Designing a minibinder against a Verrucomicrobiales CYTH domain-containing protein

The chemical problem at this site is that a binder has to satisfy several kinds of surface at once. The target, a CYTH domain-containing protein from Verrucomicrobiales, presents a strand edge with backbone groups available for hydrogen bonding, flanked by a helix and a loop that mix charged and nonpolar side chains.

Target sequence: MPSSLPPLQLRFFCEEPFKGFARIEGIATIEETGVTFEYAMTGSVGTTPKGSVRKHLSFDDIASIELRKHWLSASRFRFRAKSLKAIDSYPTTDPSVFEIEVAQESRTDKPAFAQALRAAFERHLASSSASIMS

Starting minibinder, 77 residues: MIKIKILKREKYKDHIEYILQVDNKLVEIGFYGEDGDIEIYQNIDSKQEILDDEEDEEVLKFLLKQAKKEGWLNFLQ

Computed backbone of the complex, before any changes:
Amino acid sequence: MPSSLPPLQLRFFCEEPFKGFARIEGIATIEETGVTFEYAMTGSVGTTPKGSVRKHLSFDDIASIELRKHWLSASRFRFRAKSLKAIDSYPTTDPSVFEIEVAQESRTDKPAFAQALRAAFERHLASSSASIMS
Amino acid sequence: MIKIKILKREKYKDHIEYILQVDNKLVEIGFYGEDGDIEIYQNIDSKQEILDDEEDEEVLKFLLKQAKKEGWLNFLQ
């Protein structure tokens, strides 16, 4: 019997909110309740090093999830929040959307991560419906 | 060889939405051109099949060829 399965993870970066002057790099982890992002700023010269940041975006706060695929640039997962407050501390260009860019080393993991993300979101929605009927 | 067939196409002001058959997969794809790049998107919280990287690349090539032929993405050289 398997004792556990590892959670699916994706290495990501965010560069666009920083307009090329810096970027964050991190790991997105799919959890039962949502997605956890652990990341740190990289590439800045002359700044005090900062420790990693951990953010959790609950599926209850997600209105939609898109996978955007590009010819010339990295694919992106866009998490549209139900409220601006849910992501007001996240690095965003659109205040209602947190977008992560798929890192090169996670490119081949992208389809499995997307399927796992859908499955987790669907389980969450089904769980919400079941609680109403109990 | 990946085979792509357009089942439905609906033009909007800033993008085109397709229903495509990609080999044995049925997918709904938005197609959008911006600043010298092209983009396709899928809502992954829907029931649609998720394309792998090879399928994505072939769909992008196919739709780019269609858009150039129809002339509405002229900034794509």
């Amino acid at each position: 019997m398997p004792s556990s399965l590892p959670p699916l993870q994706l290495r990501f970066f965010c560069e666009e909110p920083f307009k090329g002057f810096a970027r964050i790099e991190g790991i997105a982890t799919i959890e039962e309740t949502g997605v956890t992002f652990e990341y740190a700023m990289t590439g800045s010269v002359g700044t005090t090093p900062k420790g990693s940041v951990r953010k959790h975006l609950s599926f209850d706060d997600i209105a939609s999830i898109e996978l955007r695929k590009h010819w010339l640039s990295a694919s992106r997962f866009r998490f549209r929040a139900k409220s601006l407050k849910a992501i007001d501390s996240y690095p965003t260009t659109d205040p209602s959307v947190f977008e992560i860019e798929v890192a090169q080393e996670s490119r081949t993991d992208k389809p499995a991560f997307a399927q796992a993300l859908r499955a987790a979101f669907e389980r969450h929605l089904a769980s919400s419906s079941a609680s109403i009927m109990s | 060889m990946i085979k792509i067939k357009i089942l439905k196409r609906e033009k909007y002001k800033d993008h085109i939405e397709y229903i495509l058959q990609v080999d044995n997969k049925l997918v709904e794809i938005g197609f959008y051109g911006e600043d010298g790049d092209i983009e396709i998107y899928q809502n992954i919280d829907s029931k649609q099949e998720i394309l792998d990287d090879e399928e994505d690349e072939e769909v992008l090539k196919f739709l780019l060829k269609q858009a150039k032929k129809e002339g509405w993405l002229n900034f794509l050289q």

Every structure and outcome here is computed, and nothing has been measured at the bench. Each candidate is compared with the parent sequence, meaning the best design up to that point.

1. Predicted binding affinity following D56N turns out about unchanged. Asp56, in the binder's first helix, forms salt bridges with target Lys69 and Lys110, whereas the neutral asparagine only grazes them. Binder Asp37 also loses contacts with the target loop. These interactions appear dispensable here, and the parent sequence stays.

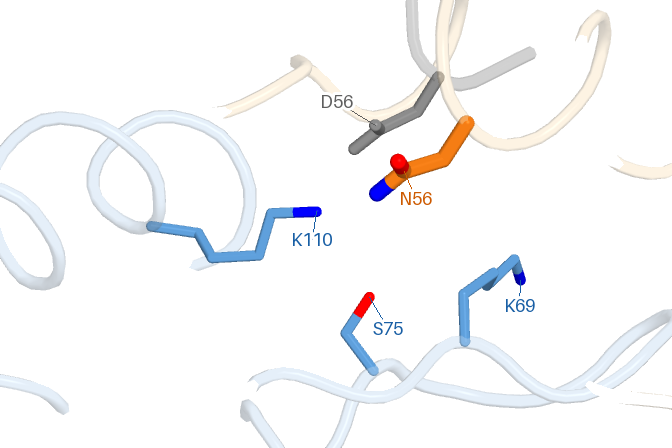
D56N beside target Lys69, Ser75 and Lys110, with the old side chain gray, the new one orange and target residues blue. Only one of the repeated predictions is pictured each time, with dashes for its possible hydrogen bonds; the text goes by what most predictions agree on, which may be fewer bonds.

2. So here's the deal with the I44K+D45E variant: it is predicted to bind the target worse. In the parent sequence, loop residue Ile44 nestles among target Ile65, Phe77, Ala114 and Leu117, while Asp45 lies against target Ser64 and Phe121. The candidate cannot be placed reliably. Forcing lysine into a nonpolar pocket is a plausible cause, but the edits are not separated, and both are dropped.

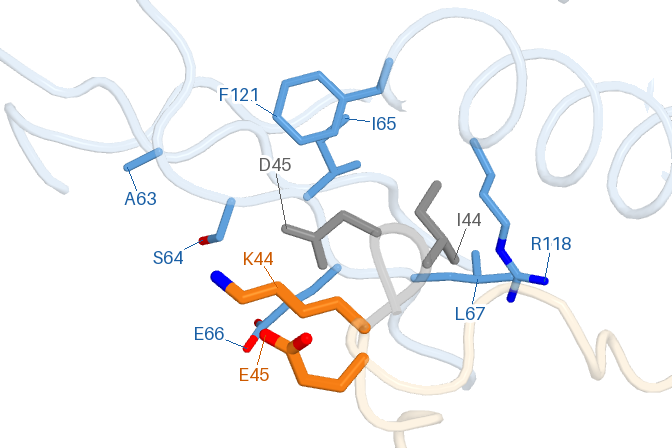
I44K+D45E laid onto the parent sequence's pose, near target Ser64, Ile65, Arg118 and Phe121.

3. The D37E variant's modelled grip on the target is no tighter or looser than before. Binder loop residue Asp37 hydrogen bonds to target Ser73 and the backbone of Trp71 and Leu72. The pose with the longer glutamate is uncertain, so contacts cannot explain the tie. The edit is not kept.

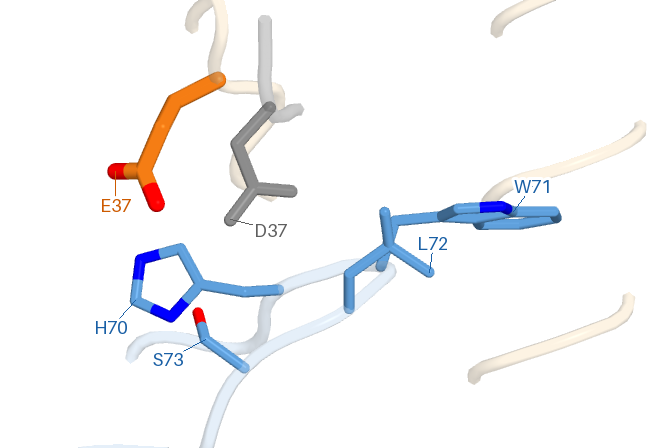
D37E beside target His70, Trp71, Leu72 and Ser73.

4. Computed affinity following I38L+I40E comes out much the same. Both binder positions keep their backbone hydrogen bonds, to target Trp71 and Lys69 respectively. Glu40, on the binder's fourth strand, adds a salt bridge to that lysine while binder Gln42 loses its hydrogen bond to it, possibly an even trade. Neither edit carries forward.

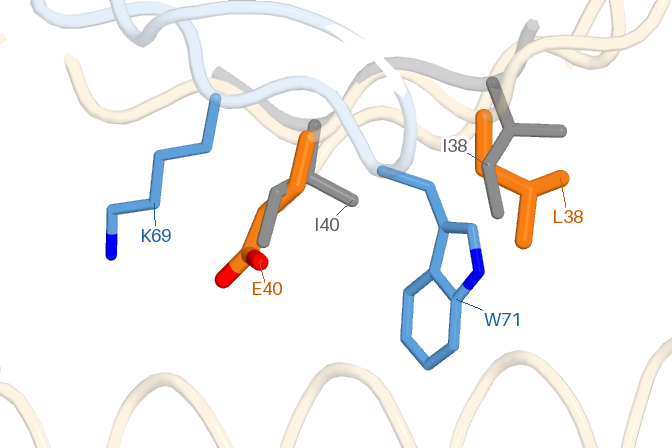
I38L+I40E with target Lys69 and Trp71.

5. With the Q42F+I50P variant, the deal is that it is expected to bind worse. Binder Gln42 originally pairs with the backbone of target Leu67 and hydrogen bonds to Lys69, and binder loop residue Ile50 rests on target Ala114, Gln115 and Arg118. No trustworthy pose emerges afterward. Phenylalanine lacks the polar side chain and proline restricts the loop, so either could be responsible. Both are discarded.

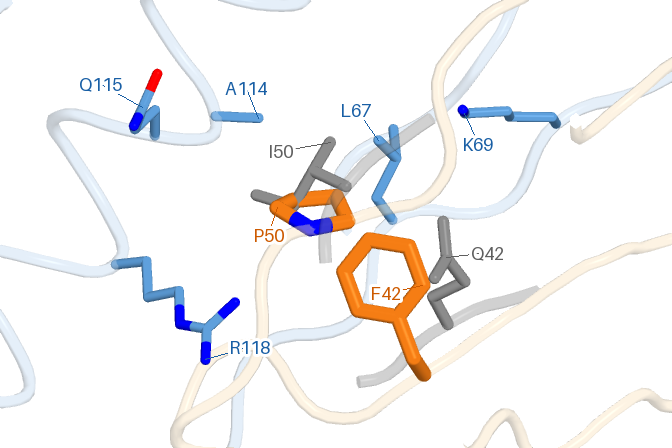
Q42F+I50P with target Leu67, Lys69, Ala114, Gln115 and Arg118.

6. The G36T+E39T variant's predicted grip is about what it was. Binder loop position 36 only brushes target Leu72 either way. On the binder strand, Thr39 gives up glutamate's salt bridge to target Arg68 but still touches it and hydrogen bonds to target His70. A neutral polar residue seems tolerable there, and the parent sequence stands.

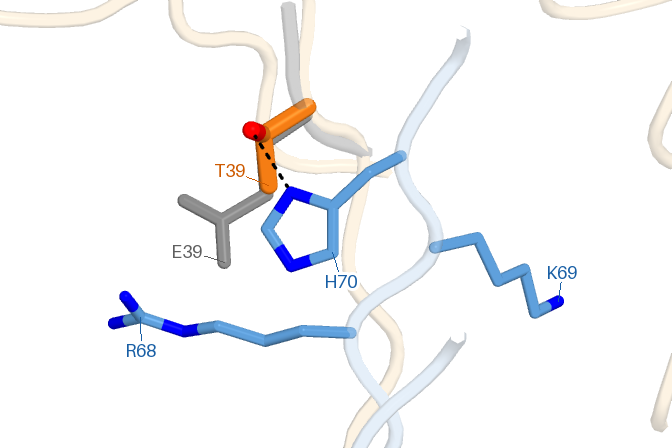
E39T beside target Arg68, Lys69 and His70.

7. Predicted affinity following D45L turns out far higher. The binder's loop aspartate lies against target Ser64 and Phe121, and leucine keeps both neighbours while also reaching target Ile65. The likely reason is that leucine covers a nonpolar patch without the cost of stripping water from a carboxylate. The gain comes despite lost contacts at binder Asp37, and this candidate becomes the parent sequence.

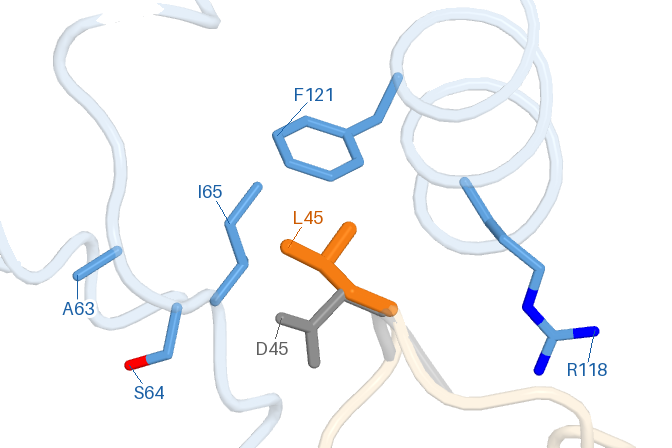
D45L among target Ser64, Ile65, Arg118 and Phe121.

8. So here's the deal with N43L: in the model it binds about the same. Asn43, on the binder's fourth strand, hardly reaches target Ile65 and Glu66, while leucine settles against Glu66. Nonpolar bulk probably earns little beside a charged partner, and the edit is left behind.

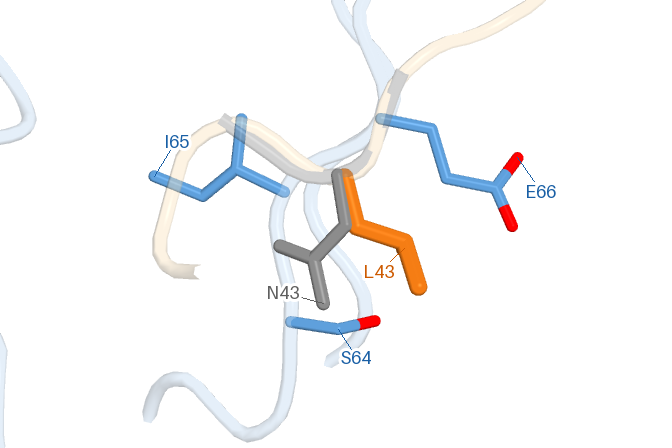
N43L beside target Ser64, Ile65 and Glu66.

9. The E39N variant's computed grip is neither tighter nor looser. Asparagine keeps the hydrogen bond to target His70 but loses the salt bridge to target Arg68, which picks up a hydrogen bond from binder Tyr32. Again the negative charge looks optional. The parent sequence retains Glu39.

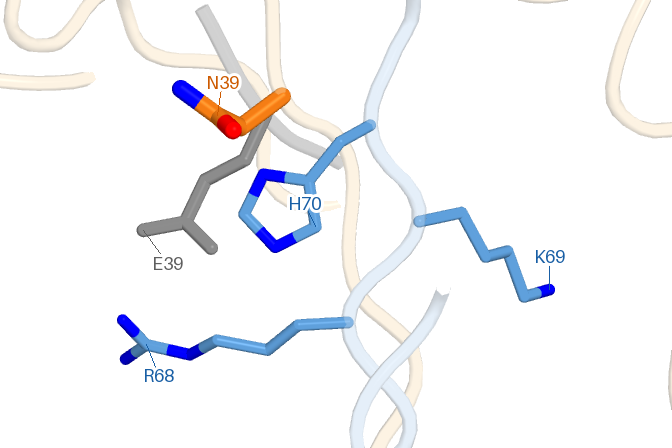
E39N with target Arg68, Lys69 and His70.

10. Modelled affinity following Y41A+L60I comes out higher. Binder strand position 41 still touches target Arg68, and binder helix position 60 still touches target Trp71. Binder Tyr32 now also leans on the arginine, perhaps because removing the bulky ring makes room. Neither edit can be credited alone, and both enter the parent sequence.

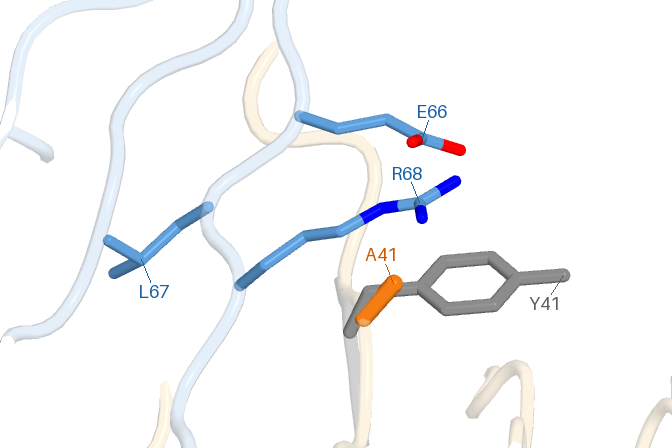
Y41A beside target Glu66, Leu67 and Arg68.

11. The story with E39K+Q42E is that it is predicted to bind far worse. Binder Lys39 puts a positive charge beside target Arg68, where glutamate makes a salt bridge. Binder Glu42 gains a bridge to target Lys69, but binder Ile44 loses touch with target Phe77 and Leu117. Repulsion and a disturbed pocket may both contribute. Neither edit is kept.

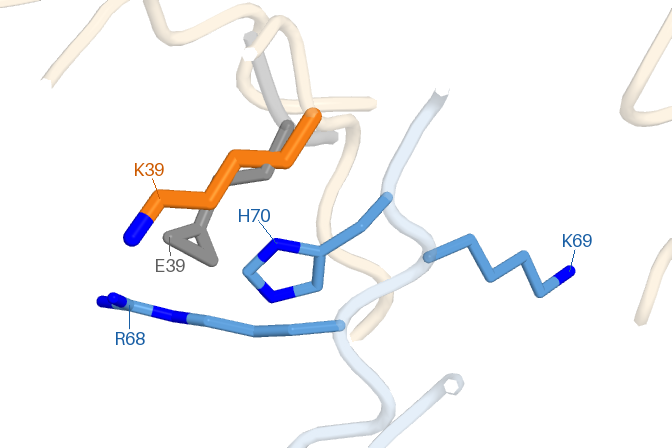
E39K beside target Arg68, Lys69 and His70.

12. The E39K+I40V variant's expected grip is looser than before. Binder Val40 preserves the backbone pairing with target Lys69 and rests against that residue, while binder Lys39 again faces target Arg68. Since neutral replacements at 39 are tolerated, repulsion is a likelier explanation than the missing salt bridge. The parent sequence is unchanged.

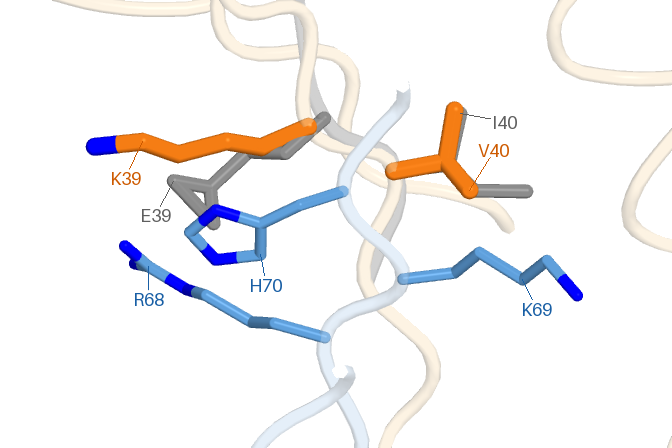
E39K+I40V with target Arg68, Lys69 and His70.

13. Computed affinity following D37N+Q48G turns out higher. Binder Asp37 by now only skims the target loop, and asparagine makes no lasting contact. Gly48, in another binder loop, keeps glutamine's backbone hydrogen bond to target Arg118. Binder Glu39 gains a salt bridge to target Arg76, which may help, but contacts at the edited positions don't explain the gain. Both edits carry forward.

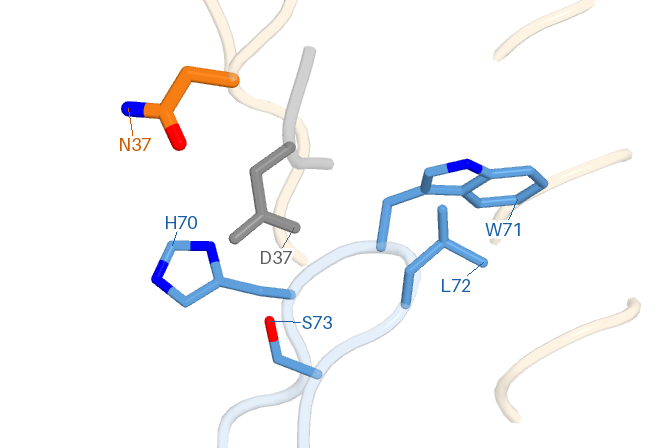
D37N near target His70, Trp71, Leu72 and Ser73.

14. So here's the deal with L51W: it is modelled to bind far worse. Binder loop residue Leu51 lightly touches target Lys110 and Pro111, whereas tryptophan lies against target Lys69. The backbone bond from binder Ile38 to target Trp71 disappears, as does the salt bridge from binder Asp53 to target Arg107. The large ring seems to shift the interface, and a new bridge from binder Asp56 to target Lys69 does not compensate. Leucine stays.

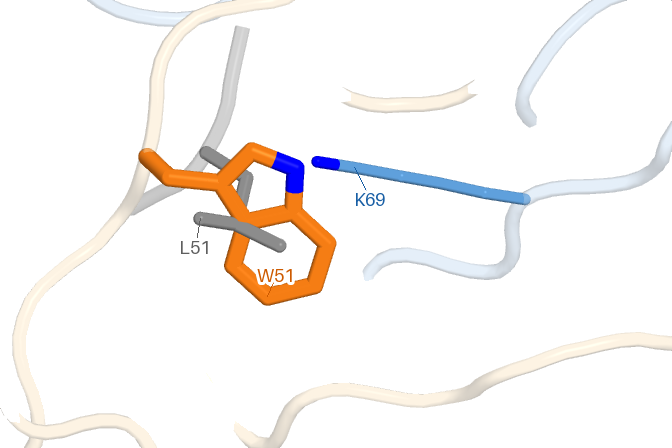
L51W beside target Lys69.

15. The E39K+A41V variant's predicted grip is looser. Binder Val41 adds contact with target Glu66, but binder Lys39 forfeits salt bridges to target Arg68 and Arg76 and the hydrogen bond to His70. Lysine is never tested alone, yet its recurring approach to Arg68 points to charge repulsion. Both edits are dropped.

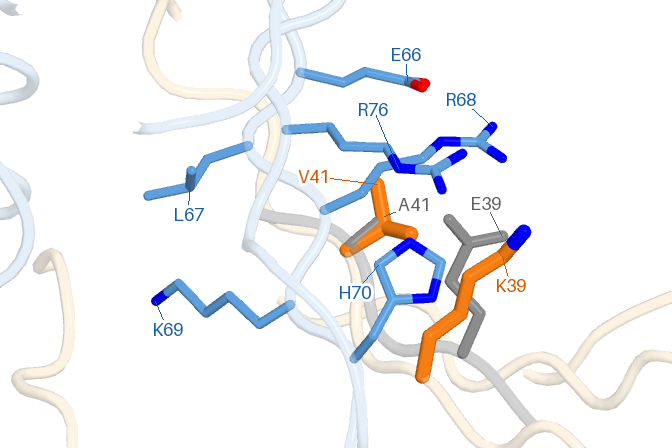
E39K+A41V with target Glu66, Arg68, His70 and Arg76.

16. Predicted affinity following I38P+E57D ends up higher. Binder Pro38, lacking an amide hydrogen, exchanges isoleucine's backbone pairing with target Trp71 for a backbone hydrogen bond to target His70. In the binder helix, Glu57 scarcely meets target Lys69, but the shorter Asp57 forms a salt bridge with it, sits against target Trp71 and Leu72, and hydrogen bonds to the Leu72 backbone. Binder Leu45 also reaches target Leu125. The pair may seat the binder better, though their contributions are not separated, and both are kept.

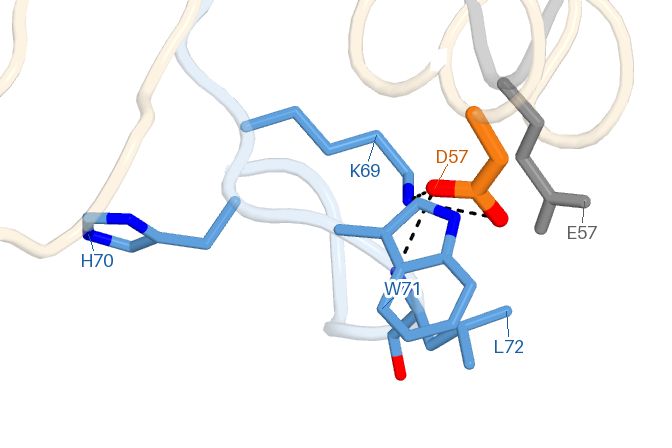
E57D among target Lys69, His70, Trp71 and Leu72.

The best design overall carries D37N+I38P+Y41A+D45L+Q48G+E57D+L60I. It is predicted to bind far better than the start, with a confidently modelled interface.

Final sequence: MIKIKILKREKYKDHIEYILQVDNKLVEIGFYGEDGNPEIAQNILSKGEILDDEEDDEVIKFLLKQAKKEGWLNFLQ

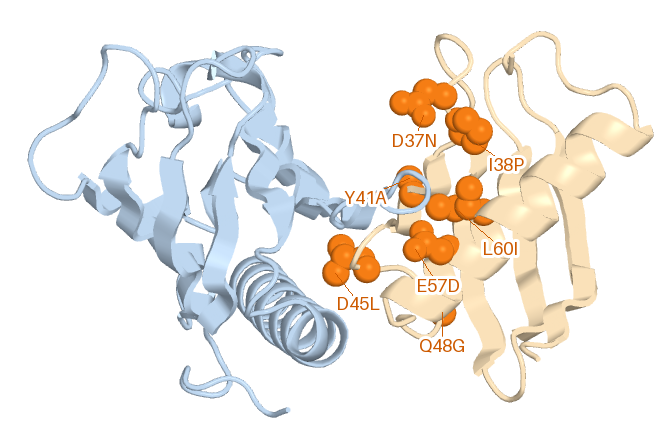
The whole final complex, with the target pale blue, the binder pale orange and side chains that differ from the start as orange spheres.

So what does this target want? The predictions favor a binder that pairs its backbone at positions 40, 42 and 44 with target Lys69, Leu67 and Ile65, and presents nonpolar side chains at 44, 45 and 50 to the target helix. Binder Leu45, against target Phe121 and Leu125, is the clearest individual gain. The binder loop also offers backbone hydrogen bonds to target Arg118, for which glycine suffices at 48.

Around the target's basic residues, the favored design has aspartates at binder 53, 56 and 57 facing target Lys69 and Lys110, although the charge at 56 looks dispensable where tested. Binder position 39 accepts an acidic or neutral polar side chain. Binder Asn37, Pro38, Ala41, Gly48, Asp57 and Ile60 are supported only as parts of paired edits. The predictions argue against tryptophan at 51 and, with the same caveat about pairs, against positive charge at 39, lysine at 44, and phenylalanine at 42 together with proline at 50.